Recognition of a TusA family sulfurtransferase by an antibody Fv

A surface that mixes exposed hydrocarbon with charge poses a double problem: a partner must cover the nonpolar groups while compensating the polar ones for the water they lose. The site studied here, on a TusA family sulfurtransferase from Pseudomonadota, was such a surface, formed by a loop and neighbouring helices. All structures were computed, and the effect of each sequence change was inferred from prediction rather than measured.

The target sequence was: MQIDKEIDARGLNCPLPLMKARKAIAEMQSGQVLRVVATDSASMRDFLAYARQAGHEMLEQQNVGREYIHVLRCR

The starting Fv was: VH: QVQLVQSGAEVKKPGASVKVSCKASGYTSTFSVVHWVRQAPGQGLEWVGWILTLIGSTFYAQKFRGRVTMTRDTSISTAYMELSRLRSDDTAVYYCARIPELSDTLYLAYWGRGTLVTVSS VL: QAVLTQPPSVSGAPGQRVTISCTGSSSVNLEIKEVHWYQQLPGTAPKLLIYGDSNRPSGVPDRFSGSKSGTSASLAITGLQAEDEADYYCQSTETGTSAVVFGGGTQLTVL

Computed backbone of the complex, before any changes:
């Protein structure tokens, strides 16, 4: 899977990871893929809800150690 | 230009509830973090909480947990703050404020004019 | 406790320079967190003055500047004018959460 942009949201709490993701997506084109790395466990629920509400496709969510990885395709 | 229009002044008795509204006008996206900040007469600014309007997530200051509820209606670009079990020391001007459209930090770029809530017996 | 400490008041004559300090408690570690500043003229809502420690939004005169060193931030106002008479608040967030914290405010008097 090709990642077009990656952002580091480790150490940030809601709503900051979503705010960074939205800022990154504003620079991206439809169909491009964003990868977000977070440490806030609330990000698992929050990014799924965000993708649904904003119309982005959630391609992947993983918990790897203390990190939570979210991969979204921009609508 | 973003403008935040708040509901009008309220007079309440102790024990009642109040619900203040904050409507964004002009061009806005549905993604916003709306803060509520109050200021008692002659006092400083006191943060009440925020709501992330797109998904409805909230975070309240510890002092207000259990008494405050923040909601929104994205179809009319409006955020709400409801404060219950009012006391006289809840008398204050209640401001809504929001972050810039594309921000990755929590600062309050746009402010409403405030809603005076007076709690008296 | 998440506290930002400001002097209660400062004063200066027209044309002079004043500074307003903002110091974070251990739970608002300004070495890590950004500081924002607001001006509140009497009877009005606060207005954003400085964001991200030192950035000035459009429309704010360049005689307002922000800086930060260690756990303390500073708002400097040069060329003091009568209309600068207002209350000034610093703001940041609590370390480890997204709770917003305001300083207690500083009343600026222009003599």
């Amino acid at each position: 899977m090709q990642i077009d942009k990656e952002i580091d949201a480790r150490g940030l709490n809601c709503p900051l990871p979503l705010m960074k993701a939205r800022k990154a997506i504003a620079e991206m084109q439809s169909g491009q893929v964003l990868r977000v790395v977070a440490t806030d466990s609330a990000s698992m629920r929050d990014f799924l809800a965000y993708a649904r509400q904003a119309g982005h496709e959630m391609l992947e969510q993983q918990n790897v150690g203390r990190e939570y990885i979210h991969v979204l395709r921009c609508r | 230009q973003v403008q935040l229009v708040q509901s009008g002044a309220e007079v309440k008795k102790p024990g009642a509830s109040v619900k203040v509204s904050c409507k964004a006008s002009g061009y806005t996206s549905t993604f916003s973090v709306v803060h509520w900040v109050r200021q008692a007469p002659g006092q400083g600014l006191e943060w009440v909480g925020w709501i992330l309007t797109l998904i409805g997530s909230t975070f309240y200051a510890q002092k207000f947990r259990g008494r405050v509820t923040m909601t929104r209606d994205t179809s009319i670009s409006t955020a709400y703050m409801e404060l219950s079990r009012l006391r006289s020391d809840d008398t204050a001007v209640y401001y809504c404020a929001r972050i810039p459209e594309l921000s990755d930090t929590l600062y309050l770029a746009y402010w409403g004019r405030g809603t005076l809530v007076t709690v008296s017996s | 406790q998440a506290v930002l400490t400001q002097p209660p008041s400062v004063s200066g004559a027209p044309g002079q320079r004043v500074t307003i300090s903002c110091t974070g408690s251990s739970s608002v570690n300004l070495e890590i967190k950004e500081v924002h500043w607001y001006q509140q003229l009497p009877g009005t809502a606060p207005k954003l003055l400085i964001y991200g420690d030192s950035n000035r939004p459009s429309g704010v005169p360049d005689r307002f500047s922000g800086s930060k060193s260690g756990t303390s931030a500073s708002l400097a106002i040069t060329g003091l004018q009568a209309e600068d008479e207002a209350d000034y608040y610093c703001q940041s967030t609590e370390t480890g959460t997204s709770a917003v914290v305001f300083g207690g405010g500083t009343q600026l008097t222009v003599l």

Antibody residues carry the prefix H: or L: for the heavy or light chain and are numbered sequentially along each, while target residues have no prefix. Each candidate was compared with the parent sequence, the best design up to that point.

With H:S103→D, in the third heavy-chain loop, predicted binding was essentially unaffected. Serine and aspartate both only grazed M19, so the new charge had no partner. Although neighbouring H:D104 settled against M19, the replacement was not kept.

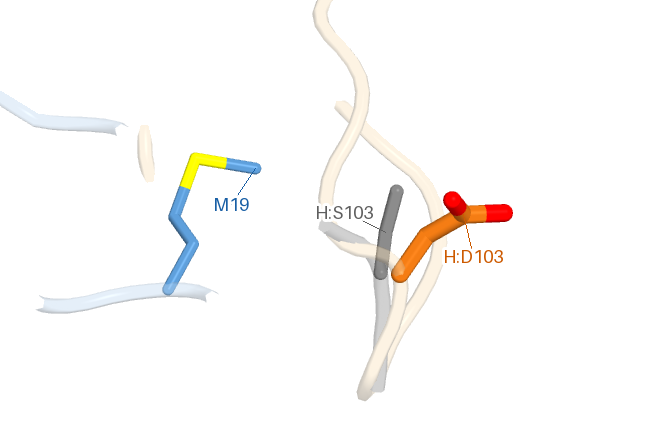
H:S103→D beside M19, with the old side chain in gray, the new one in orange and the target in blue. The close-ups each come from a single predicted structure, whose polar contacts are dashed; the discussion ignores those that don't recur across predictions.

For the H:L54→Y candidate, computed affinity stayed level. Leucine, in the second heavy-chain loop, lay against Y50 and Q53. Tyrosine kept these contacts, reached A54 and hydrogen-bonded to Q53 and A54, while H:V33 lost its contact with P15. The added bonds brought no net benefit, and leucine remained.

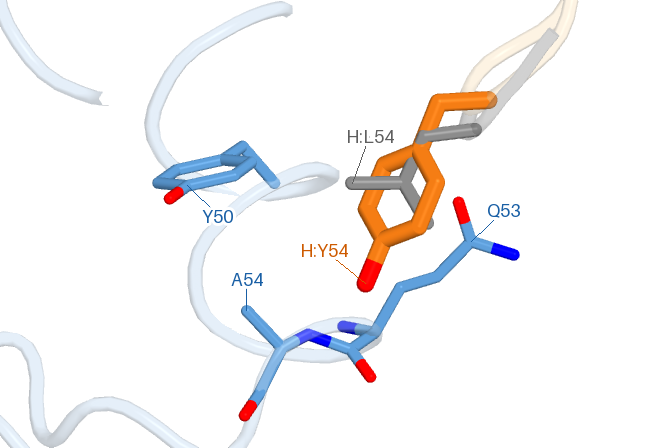
H:L54→Y with Y50, Q53 and A54.

As a result of H:L52→K and H:I55→L together, much predicted affinity was lost. In the parent sequence, H:L52 brushed P15 and L18, and H:I55 rested on D46 and A49. The candidate could not be placed reliably on the target, so no new contacts explained the loss. Either a charge near nonpolar residues or altered branching might have been responsible, and both replacements were discarded.

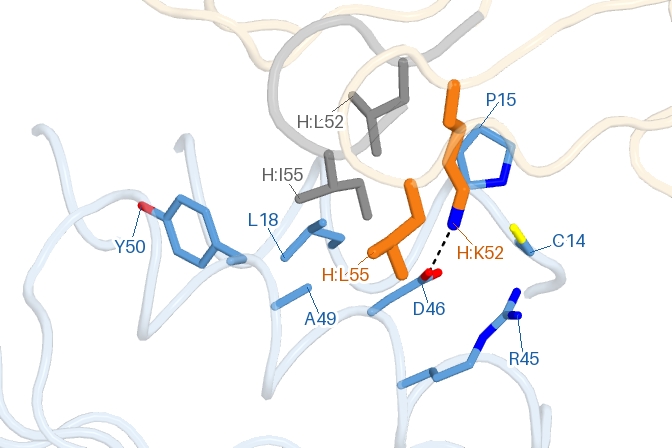
H:L52→K and H:I55→L with P15, L18, D46, A49 and nearby target residues.

When the binder took on L:S98→D, in the third light-chain loop, modelled binding improved. Serine had hydrogen-bonded to the backbone of N13 and C14. Aspartate bonded to both the backbone and the side chain of N13, and also fitted against N13 and L16. A carboxylate is a good acceptor for amide hydrogens, which probably suited this target loop. The candidate became the parent sequence.

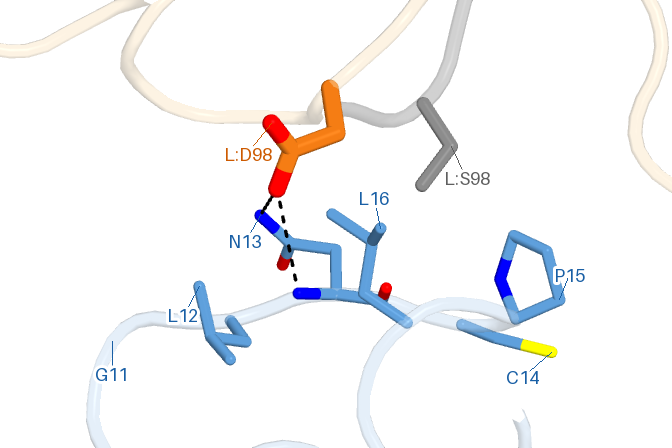
L:S98→D with target residues G11 to L16.

H:S57→K, in the second heavy-chain loop, was expected to strengthen the complex. Serine scarcely reached C14 and D46, whereas lysine lay against both and formed a salt bridge with D46. Its length and charge apparently outweighed the nearness of positive R45 and the loss of the contact between H:I55 and D46. Lysine was carried forward.

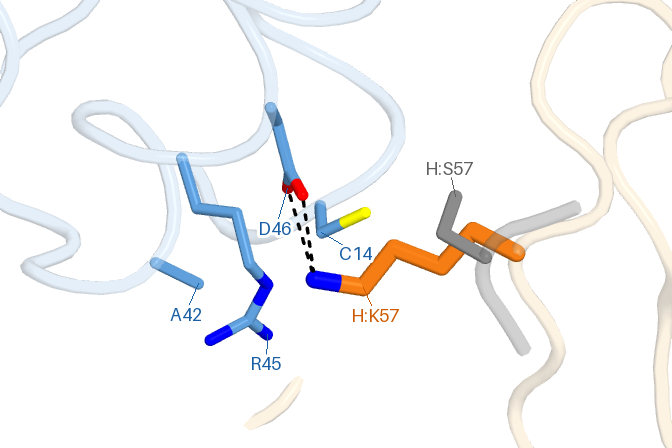
H:S57→K with C14, A42, R45 and D46.

The pair H:I99→T and L:E94→P left the predicted strength of the interaction much as it was. Threonine only skimmed M19, on which isoleucine had rested, and neither residue at L:94 engaged the target steadily. Elsewhere, H:I55, H:E101 and L:D98 gained packing, while H:L106 left L16 and hydrogen bonds to R22 and the N13 backbone lapsed. The parent sequence stood.

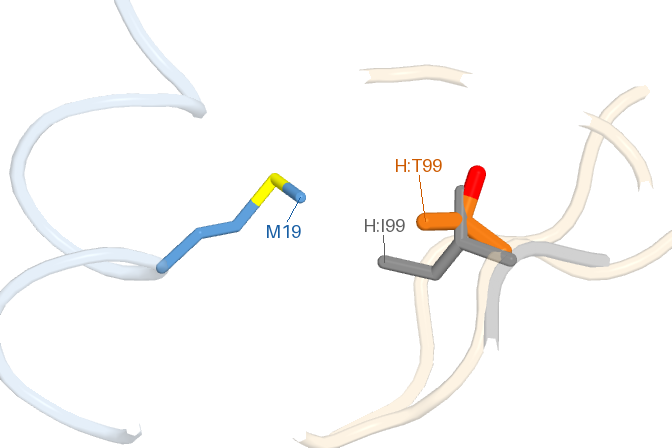
H:I99→T beside M19.

With H:K57→G, predicted binding suffered severely. Glycine offered neither the salt bridge to D46 nor the contact with C14. H:I55 returned to D46, but H:F31 lost Y50 and H:V33 lost M19. Beyond removing the side chain, glycine may have loosened the loop. Lysine was retained.

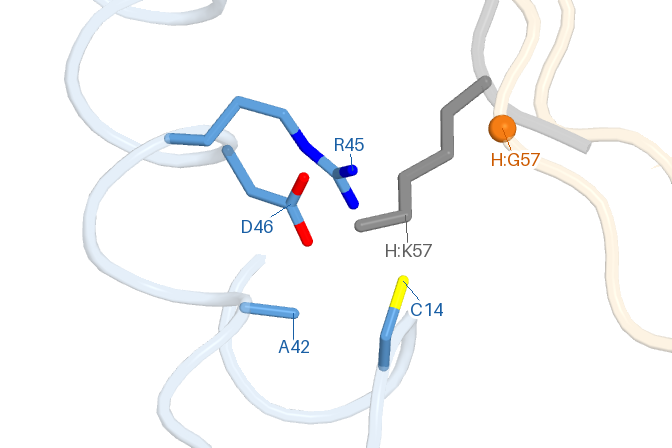
H:K57→G with C14, A42, R45 and D46.

For the L:D98→L candidate, computed affinity fell. Leucine still lay against N13 and L16, but its side chain could not form the hydrogen bonds to N13. Serine had offered hydrogen bonding and leucine offered packing, so aspartate, which stayed, was probably favored for supplying both.

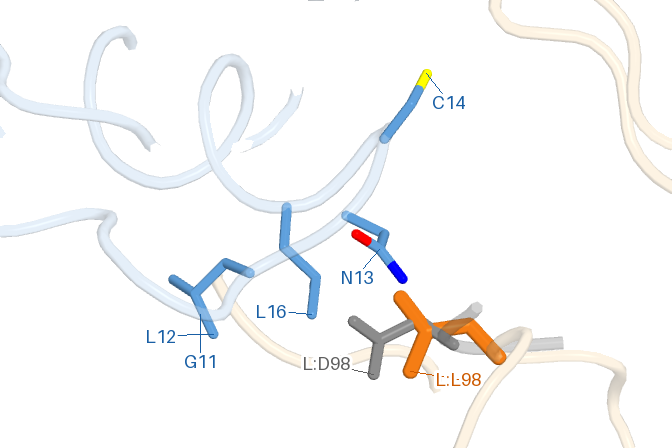
L:D98→L with G11, L12, N13, C14 and L16.

As a result of H:D104→E, predicted affinity was neither gained nor lost. Aspartate, in the third heavy-chain loop, touched K20 and K23 and formed a salt bridge with K23. The longer glutamate paired with both lysines, and H:L102 also reached K23. Surface ion pairs compete with water, which may explain why this added so little. Aspartate was kept.

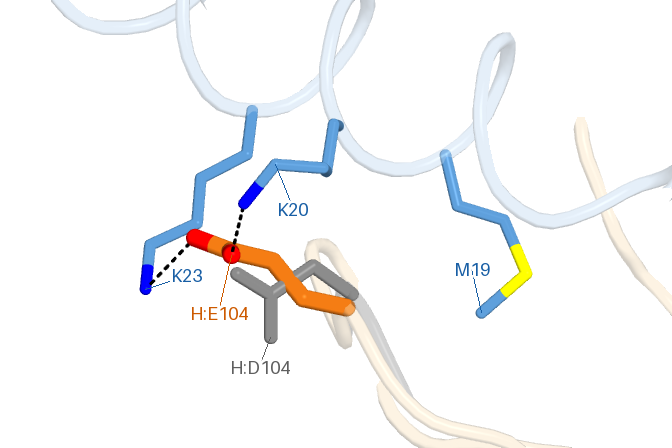
H:D104→E with M19, K20 and K23.

When the binder took on H:T105→N, modelled binding hardly changed. Both small polar side chains sat at the margin of L16 and M19 without covering either, and threonine remained.

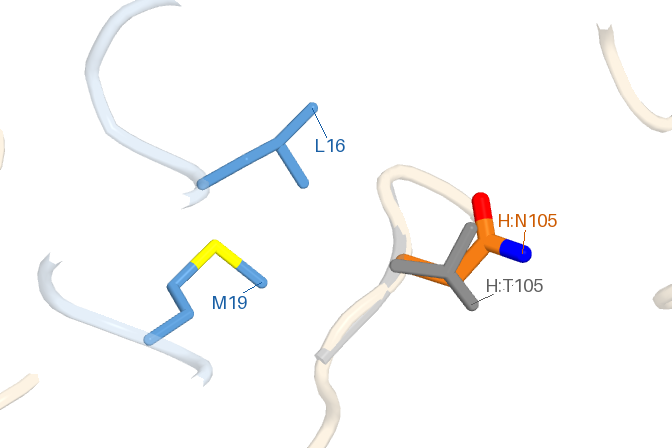
H:T105→N with L16 and M19.

H:L102→Y was expected to leave the complex about as stable as before. Tyrosine lay on helical R22 and A26 just as leucine had, and its ring and hydroxyl found no further partner. It was not adopted.

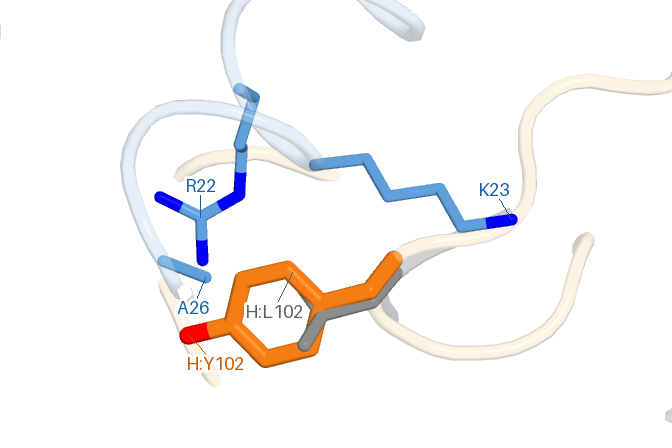
H:L102→Y with R22, K23 and A26.

The replacement H:T105→K left the predicted interaction alone. Like threonine, lysine made only glancing contact with L16 and M19, which suggested that its charge could stay in solvent. The parent sequence was unchanged.

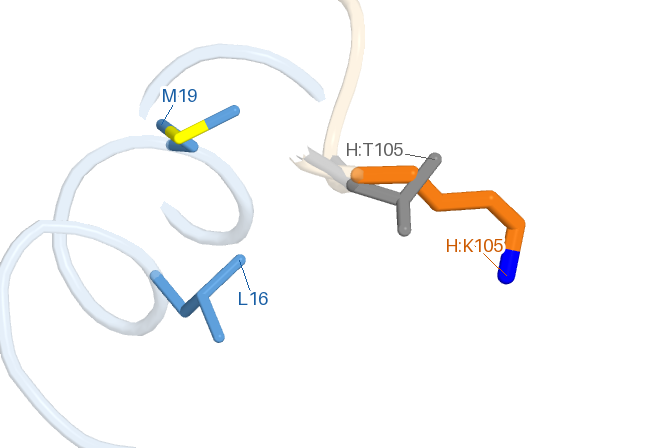
H:T105→K with L16 and M19.

With H:F31→E and H:T105→V together, predicted binding suffered. Phenylalanine, in the first heavy-chain loop, had nestled among L18, M19, R22 and Y50. Glutamate engaged only R22, forming a salt bridge as H:S29 and H:E101 lost their bonds to that arginine. L:D98 also lost its bond to the N13 backbone, and valine merely grazed M19. The earlier tolerance at H:105 made removal of the aromatic ring the likelier cause, though no candidate isolated it. Neither replacement was kept.

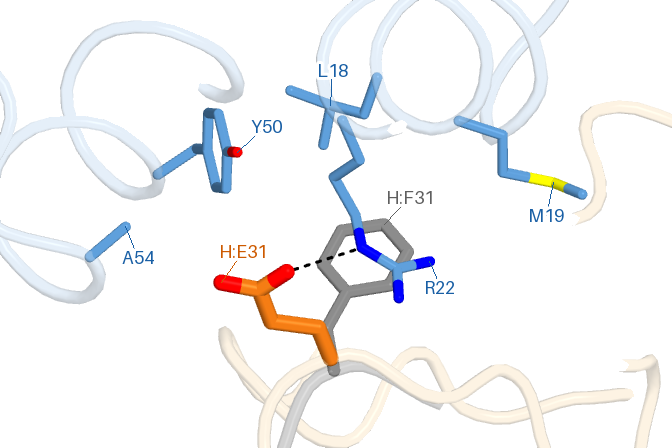
H:F31→E with L18, M19, R22, Y50 and A54.

For the candidate combining H:I99→T and L:T93→L, computed affinity rose. The contacts did not readily explain why. Threonine at H:99 drew back from M19, and leucine at L:93 just reached L16, where its predecessor had made no lasting contact. H:E101 gained packing against R22, but H:S29 lost its hydrogen bond there and H:V33 left P15 and M19. The level outcome of H:I99→T alongside L:E94→P hinted at a role for the leucine, but neither replacement was tried alone. Both entered the parent sequence.

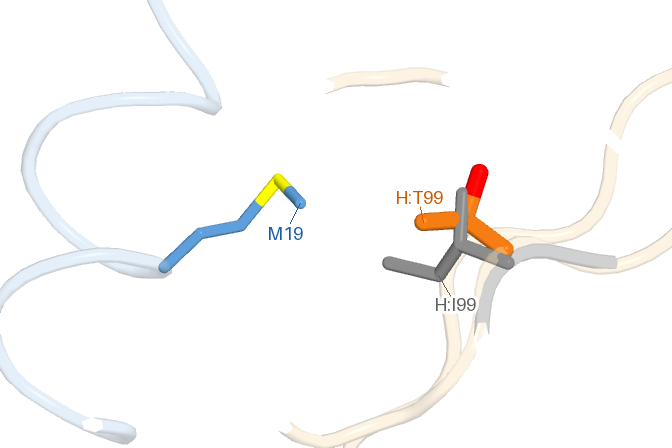
H:I99→T beside M19.

As a result of H:D104→Q, little predicted affinity was gained or lost. Glutamine stayed against K20 and K23 but gave up the salt bridge. Taken with the glutamate result, this implied that ion pairing here contributed little. Aspartate remained.

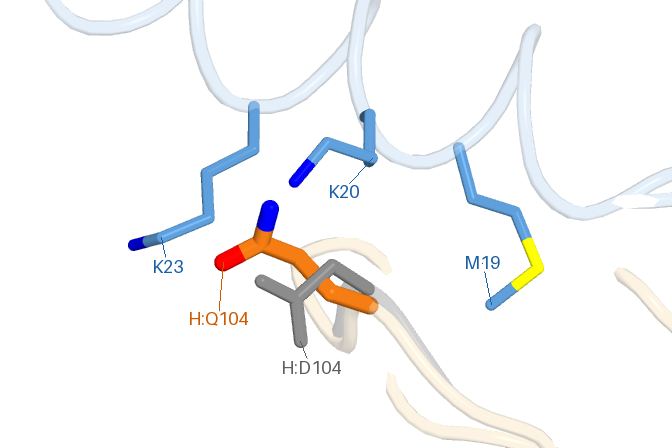
H:D104→Q with M19, K20 and K23.

When the binder took on H:L106→I and L:L93→I, modelled binding was about the same. The isomers occupied the same places, H:106 against P15, L16 and M19 and L:93 at the edge of L16. H:V33 regained P15 and M19, while H:I55 lost Q53. Both leucines were retained.

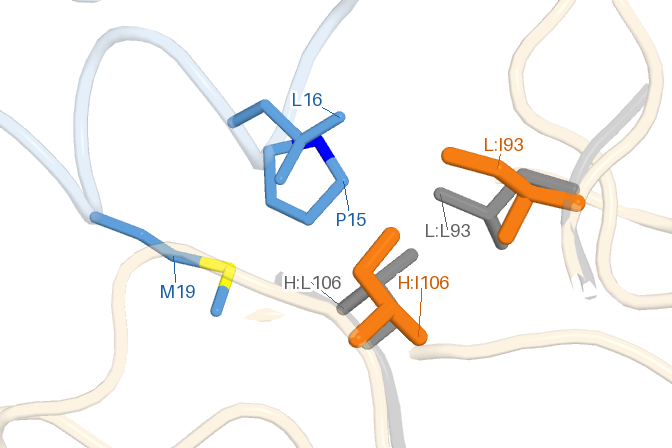
H:L106→I and L:L93→I with P15, L16 and M19.

The best design of the series carried H:S57→K, H:I99→T, L:T93→L and L:S98→D. It was predicted to bind far better than the start, and its interface was modelled with confidence.

Its sequence was: VH: QVQLVQSGAEVKKPGASVKVSCKASGYTSTFSVVHWVRQAPGQGLEWVGWILTLIGKTFYAQKFRGRVTMTRDTSISTAYMELSRLRSDDTAVYYCARTPELSDTLYLAYWGRGTLVTVSS VL: QAVLTQPPSVSGAPGQRVTISCTGSSSVNLEIKEVHWYQQLPGTAPKLLIYGDSNRPSGVPDRFSGSKSGTSASLAITGLQAEDEADYYCQSLETGTDAVVFGGGTQLTVL

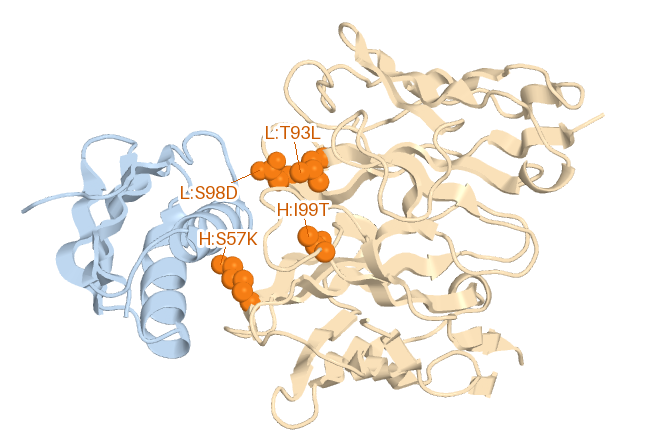
The whole final complex, with the target in pale blue, the binder in pale orange and the side chains that differ from the start as orange spheres.

Overall, the predictions favored a nonpolar core flanked by well-placed polar groups. The clearest preferences were for a long, positive side chain at H:57, reaching C14 and D46, and for aspartate at L:98, both packing against N13 and hydrogen-bonding to it. In the core, aromatic H:F31 covered L18, M19 and Y50, H:W50 (never varied) covered C14 and P15, and aliphatic H:L106 covered P15, L16 and M19. H:L54 and H:I55 lined the stretch from D46 to Q53, and H:E101 paired with R22. Threonine at H:99 and leucine at L:93 were favored as a pair.

The predictions were largely indifferent to tyrosine at H:54 or H:102 and to the charge changes tried from H:103 to H:105. They argued against glycine at H:57 and a purely nonpolar side chain at L:98. Less certainly, since the evidence came from paired replacements, they also argued against placing charge beside the target's nonpolar patch at H:31 or H:52.